An antibody Fv against a bacterial radical SAM protein

A lysine stands on a helix of this bacterial radical SAM protein, offering a partner both a positive charge and a long hydrocarbon stem. An isoleucine follows it, then a loop bearing tyrosine and leucine, with more hydrophobic side chains on the strands nearby.

The target sequence is: MSLTYYVSKIQQSTGEHEVHDETCSVLPRPENRIELGKFSGCWPAVSAARKIYLTADGCKICSAGCHTR

The starting Fv is: VH: EVQLVQSGAEVKKPGSSVKVSCKASGGTSNGYIISWVRQAPGQGLEWMGAILPFIDLKNYAQKFQGRVTITADESTSTAYMELSSLRSEDTAVYYCARDPDDDSNLYYWGQGTLVTVSS VL: NFMLTQPHSVSESPGKTVTISCTRSSGSISKSPVQWYQQRPGSAPTTVIYEDNKRPSGVPDRFSGSIDSSSNSASLTISGLKTEDEADYYCQSRELTTIRMVFGGGTKLTVL

This is the structural model for those sequences.
């Protein structure tokens, strides 16, 4: 099963841009996110996001397995 | 290992357009970036723009905004750069560059395409 | 936006060591990976150093890269210079938040 993933345009105070799936309760508004596409897990989504934002990291809520900071 | 083969040299008149292709072989992943970089005679490398084909994310250098269009056809593993309203100053070798299938920053370069704009 | 500044030219004798600098105008050079490209006349660029200090397969170990955070610069060092090393050398980095490549102005290395 795959979900649509997004990366936030909003940088966290610690420097990260969070990666969220479409079900995330803290998903940024559409103007504050970039749609990455469908992935079967968070690691390929974080990998794609890091092409855009070198500091991209998984959201601790919806992508806890890919949250490294 | 990714190999990039570009279309052949072109001679163009001022005011026309050119479309250069860049075909990749040996790569299998999505999520790569293709950049277009040109080099005028005797000059340095100048980044023109890039595309991340998987999500159709494009970014162009301000200097070329409005004149450059970068596209990709994932079914043929080919990226394109089209530059319109050509001037003599656009005479250059045009390169494509692509990151590898992994997350490294080891870019592979095409052989270059000479575009000559002359009246 | 930032610029990368390189010396226009450097020269050194065969067998000696040369260092080419690459200074970043704003933002920390250590926050983004730095690549170095060699370009011989009439040829496409090829990577000699990526991610600050890594060598691609086939690049001799006499090529090395380093970062100096205090001067906000990267360096390419070529020891045991050979006449075949005569080329233009470019450093490259990127913005943290865009897919834009930023190139230094290039350095012509002459091996006398």

Binder residues carry H: for the heavy chain or L: for the light, and target residues have no prefix. Numbering runs sequentially along each chain and follows no antibody scheme. Every structure and outcome here is computed, and nothing has been measured at the bench.

The first candidate, L:R94E, underperforms the starting Fv in silico. It reverses a charge in CDR-L3, but neither molecule is placed on the target with confidence, so contacts cannot explain the difference.

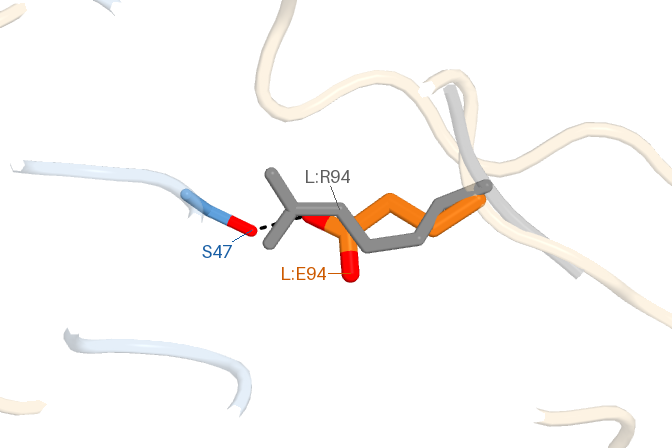
L:R94E near S47, with the earlier binder laid onto the new pose, the old side chain in gray, the new in orange and the target in blue. Each close-up shows one of several predicted models, with close polar atoms joined by dashes; the discussion ignores those that don't recur across predictions.

With L:T98E, also in CDR-L3, predicted affinity rises, and this candidate becomes the parent sequence for further mutations. The complex now has a well-defined arrangement, although the glutamate only grazes I52. A negative charge may suit a site bearing R50 and K51, but no direct pairing accounts for the gain.

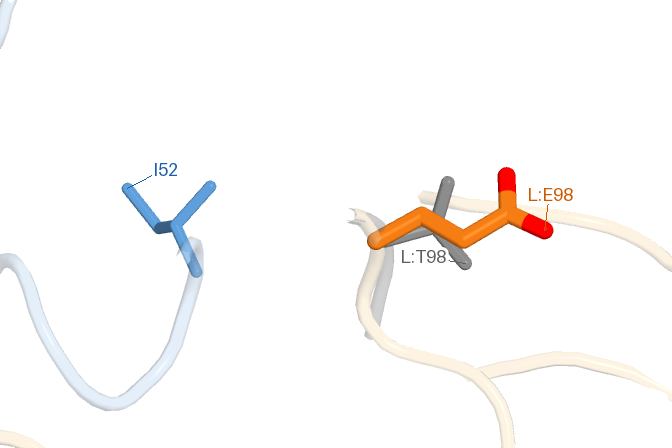
L:T98E beside target I52.

The pair H:G31D/H:D99W is predicted to diminish binding. In the parent sequence, H:G31 of CDR-H1 brushes K51, while H:D99 of CDR-H3 forms a salt bridge with it. The candidate has no reliable placement. Trading the lysine's counter-charge for a bulky indole is a likely cause, though the two mutations are not separated.

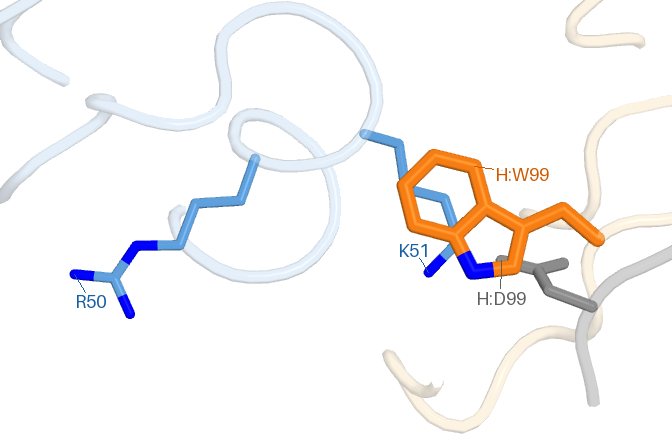
H:D99W with target R50 and K51.

For H:D99R alone, predicted affinity falls steeply, and the binding geometry becomes uncertain. Arginine puts a positive charge where aspartate pairs with K51, plausibly turning attraction into repulsion. Both replacements at this position remove the acid, which suggests that the salt bridge matters.

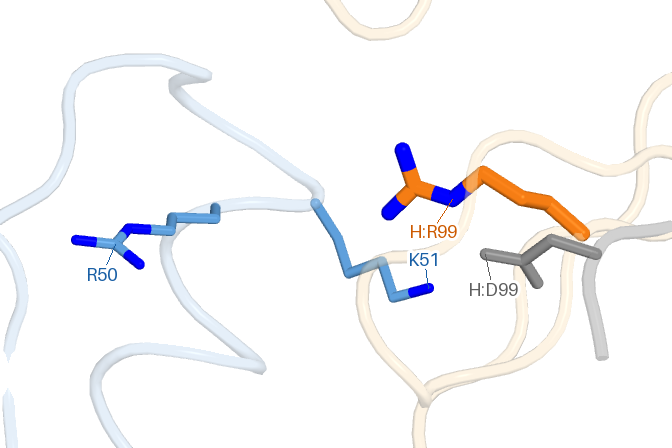
H:D99R laid onto the earlier pose, with target R50 and K51.

In CDR-H2, H:I55H gives a lower predicted affinity. Histidine keeps the isoleucine's contact with L36 and adds a hydrogen bond to the E35 backbone, while H:L57 gains contact with I34. However, H:D102 loses its backbone hydrogen bond to K51. The additions along the strand apparently do not repay that loss, or the cost of a more polar group against leucine.

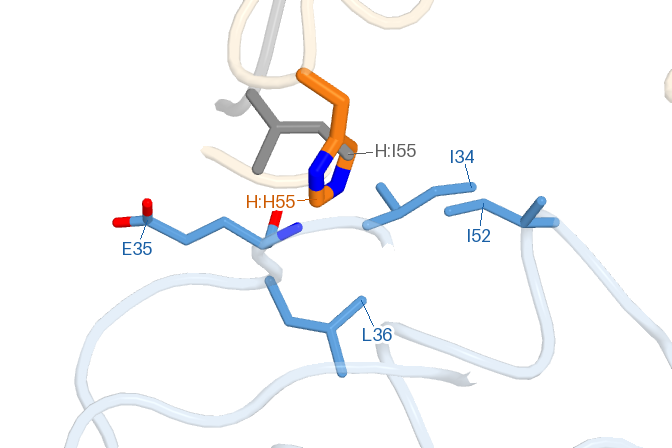
H:I55H among target I34, E35, L36 and I52.

The candidate H:L52V/H:L57W is predicted to destabilize the complex. Both CDR-H2 leucines rest against I52 in the parent sequence, and H:L52 also lies against K51. No dependable arrangement emerges once they change. Valine may reach too short a distance, tryptophan may crowd the surface, or both.

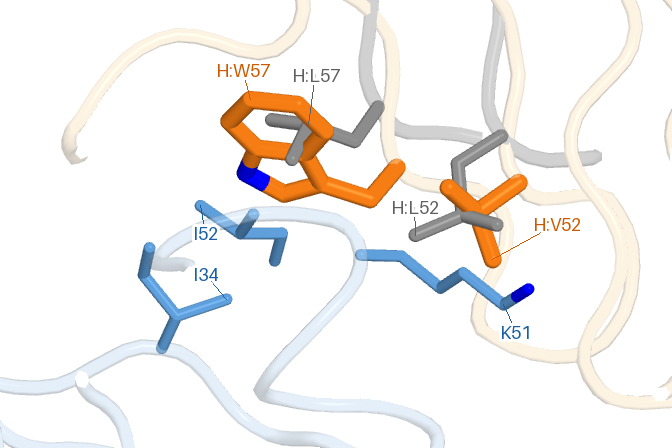
H:L52V/H:L57W with target I34, K51 and I52.

Predicted affinity also falls with L:E95M/L:E98I, which replaces two CDR-L3 acids with hydrophobic residues. The glutamates make only glancing contact, with L54 and I52 respectively, yet the candidate cannot be confidently placed. Their value may lie in charge or in favorable exposure to water.

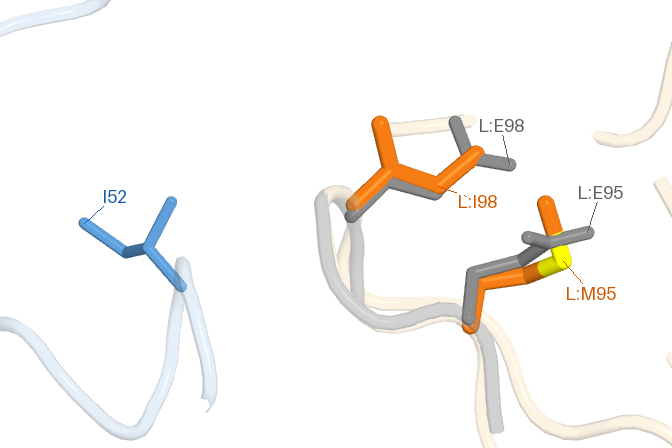
L:E95M/L:E98I near target I52.

Between those positions, L:L96P/L:T97N leaves predicted affinity about the same, and the parent sequence is retained. Proline preserves both the packing against L54 and the hydrogen bond between the two backbones. Asparagine meets Y53 as threonine does, and H:F54 picks up contact with F39. This stretch seems to tolerate new side chains that keep those interactions.

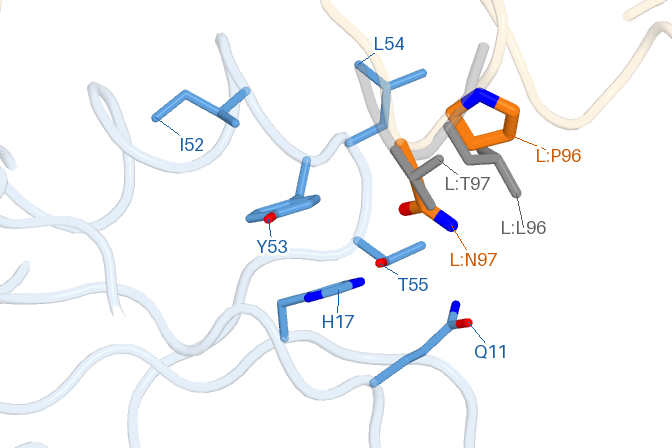
L:L96P/L:T97N with target residues including Y53, L54 and T55.

Combining H:L57W/L:R94W is predicted to diminish binding severely. In the parent sequence, L:R94 hydrogen-bonds to the backbone of K51 and I52 and lies against L54, while H:L57 covers I52. With two tryptophans, the placement is unresolved. Arginine is well suited to backbone carbonyls at the end of a helix, and an indole cannot reproduce its several donors, although either mutation could contribute to the loss.

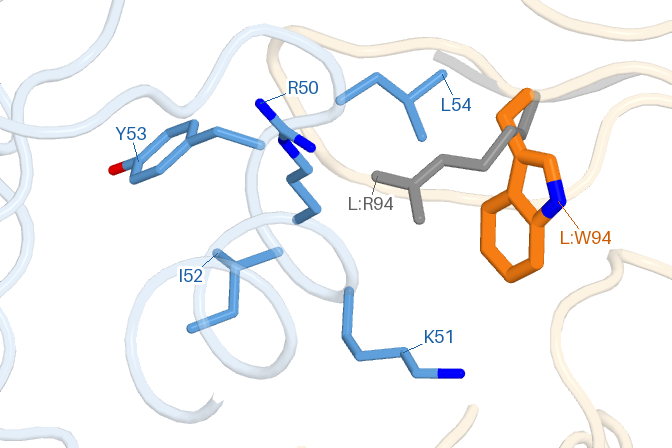
L:R94W laid onto the earlier pose, with the target stretch from R50 to L54.

With L:S32M in CDR-L1, predicted affinity is far lower. The serine just reaches L54, and the methionine candidate has no trustworthy binding geometry. So light a contact explains little, but there may be no room here for a longer side chain.

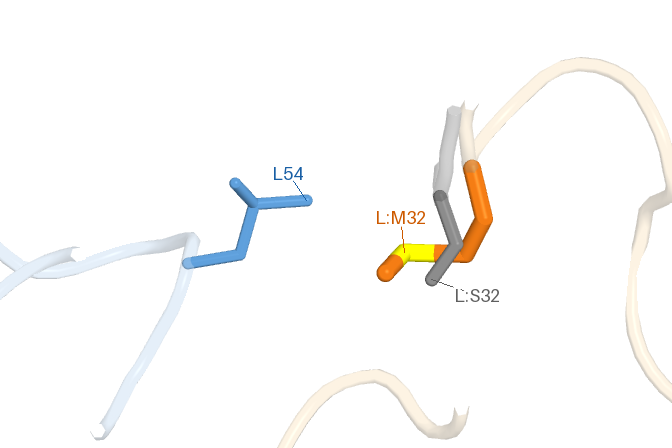
L:S32M beside target L54.

The single mutation L:E95V underperforms in silico. Valine skims L54 much as glutamate does, but in the other chain H:D102 loses its backbone hydrogen bond to K51. The effect may therefore be indirect, acting through loop shape or overall charge.

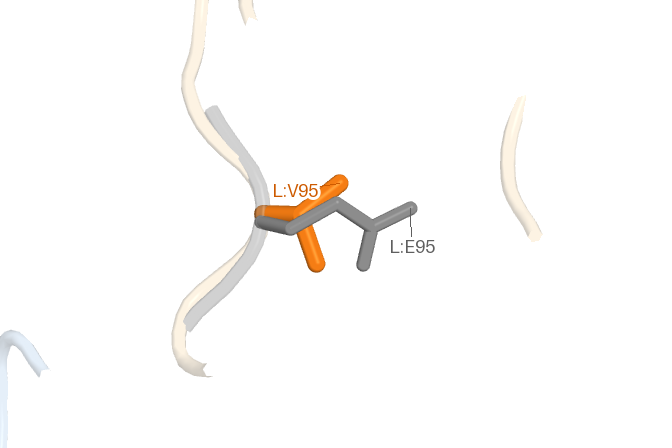
L:E95V, with no target residue close enough to draw.

At H:L52H, the complex is predicted to be strongly destabilized. Leucine fits against K51 and I52, whereas histidine yields no clear bound arrangement. Together with the earlier valine candidate, this suggests a need for both the reach and the nonpolar surface of leucine.

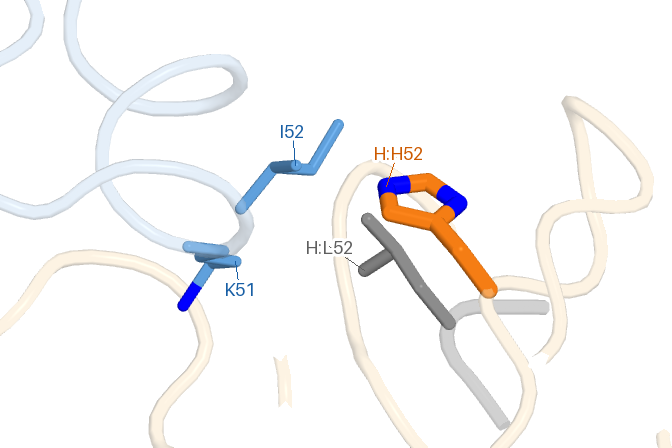
H:L52H with target K51 and I52.

Predicted affinity is lower for L:T97V/L:I99Y. Valine maintains the contact with Y53, but tyrosine only brushes K51 and I52, where isoleucine sits firmly against I52. Poorer packing at L:99 is the more apparent explanation, though it is not tested alone.

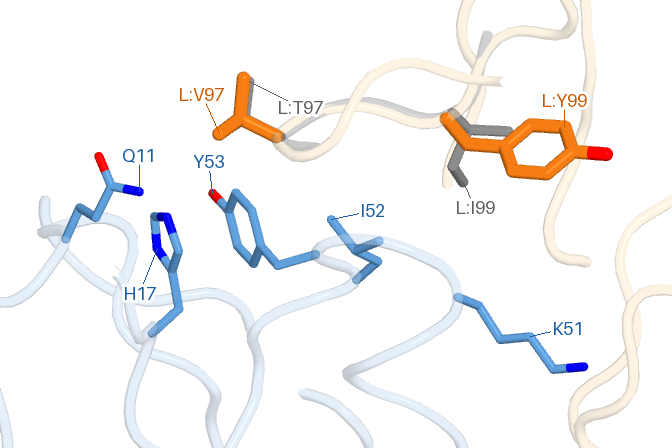
L:T97V/L:I99Y with target residues including K51, I52 and Y53.

The candidate H:D102S/L:E95R is predicted to diminish binding. At H:102, a backbone hydrogen bond to K51 gives way to a faint contact, while L:95 remains at the edge of L54. H:S104 gains a backbone hydrogen bond to K51, and L:P33 settles against L54. Removing two acids and adding a base near a positively charged helix may outweigh these gains.

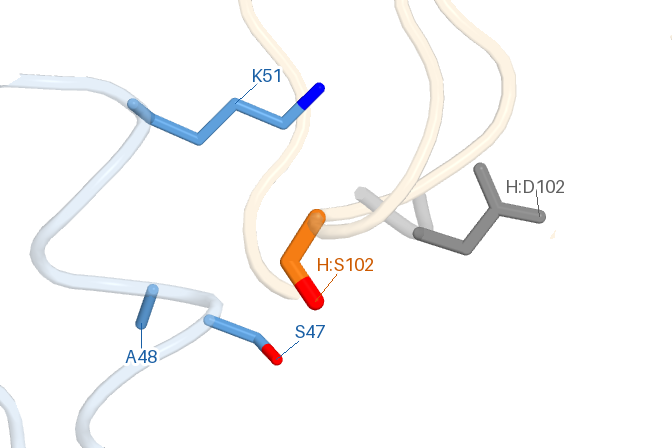
H:D102S with target S47, A48 and K51, the earlier binder laid onto the new pose.

With H:P100K in CDR-H3, predicted affinity rises sharply, and the mutation joins L:T98E in the parent sequence. Proline has no consistent target contact, whereas the new lysine hydrogen-bonds through its backbone to K51. H:D103 exchanges a hydrogen bond to S47 for a salt bridge with R50, H:I55 meets I52, and L:I99 meets K51, although H:D102 loses its bond to K51. Lifting proline's constraint on the backbone may let the loop fit the helix better.

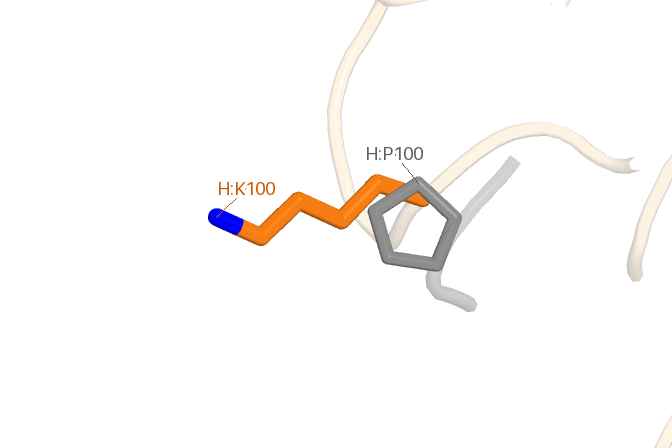
H:P100K, with no target residue near enough to show.

Exchanging one base for another in H:K100R leaves predicted affinity essentially unchanged, so lysine stays. Arginine makes no persistent target contact, H:D102 regains its backbone bond to K51, and H:I55 leaves I52. The earlier gain thus seems to reflect the absence of proline, or the shared positive charge, more than any contact unique to lysine.

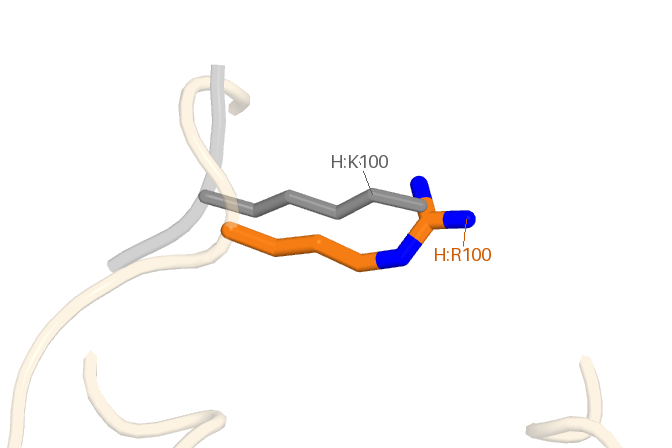
H:K100R, with no target residue within drawing range.

The pair H:G31E/H:D103T outperforms the parent sequence in silico, and both mutations are carried forward. Where glycine hardly reaches K51, glutamate rests against A48 and makes a backbone hydrogen bond to K51. Threonine gives up the R50 salt bridge and forms its own backbone bond to K51. The bond from H:K100 and the contact between H:I55 and I52 disappear. Filling the space beside A48 may help, but the credit cannot be divided.

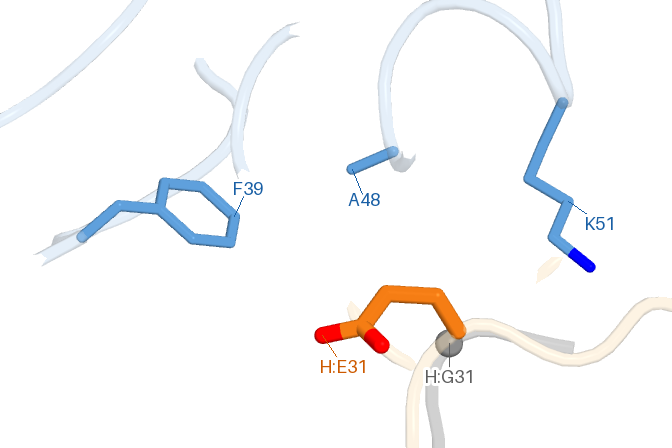
H:G31E with target F39, A48 and K51.

The mutation H:E31I is predicted to boost binding and is kept. Isoleucine forgoes the backbone hydrogen bond but lies against F39, A48 and K51 together. An aromatic ring, a methyl group and a lysine stem form a largely nonpolar patch, which probably suits a branched hydrocarbon better than a carboxylate.

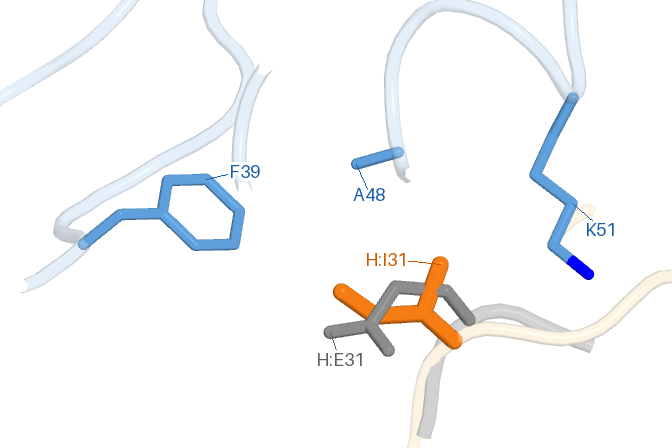
H:E31I with target F39, A48 and K51.

The best candidate of the series carries H:G31I/H:P100K/H:D103T/L:T98E. Its predicted affinity is far higher than that of the starting Fv, and its interface is modelled with confidence.

Its sequence is: VH: EVQLVQSGAEVKKPGSSVKVSCKASGGTSNIYIISWVRQAPGQGLEWMGAILPFIDLKNYAQKFQGRVTITADESTSTAYMELSSLRSEDTAVYYCARDKDDTSNLYYWGQGTLVTVSS VL: NFMLTQPHSVSESPGKTVTISCTRSSGSISKSPVQWYQQRPGSAPTTVIYEDNKRPSGVPDRFSGSIDSSSNSASLTISGLKTEDEADYYCQSRELTEIRMVFGGGTKLTVL

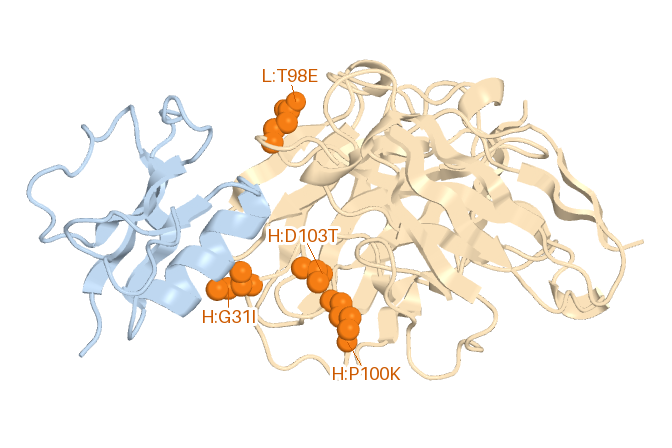
The whole final complex, with the target in pale blue, the binder in pale orange and side chains that differ from the start as orange spheres.

The predictions favor a binder that engages both parts of target K51. Its charge is met by an acid at H:99 and by backbone hydrogen bonds from H:D101 and H:T103, in a loop with lysine or arginine in place of proline at H:100 and with H:D102 bonding to S47. Its stem and the adjacent I52 are covered by the aliphatic side chains of H:I31, H:I33, H:L52, H:L57 and L:I99, with H:I31 extending to F39 and A48. On one flank, H:F54 and H:I55 supply nonpolar contact with L36. On the other, L:R94 holds the backbone at the helix end, L:96 pairs with the backbone of L54, and L:97 meets Y53, these last two allowing some variety.

The predictions also favor a small residue at L:32 and glutamates at L:95 and L:98, despite their sparse contacts. They disfavor a positive charge at H:99, the loss of arginine at L:94, and histidines or large aromatic rings in place of the aliphatic residues facing L36 and I52.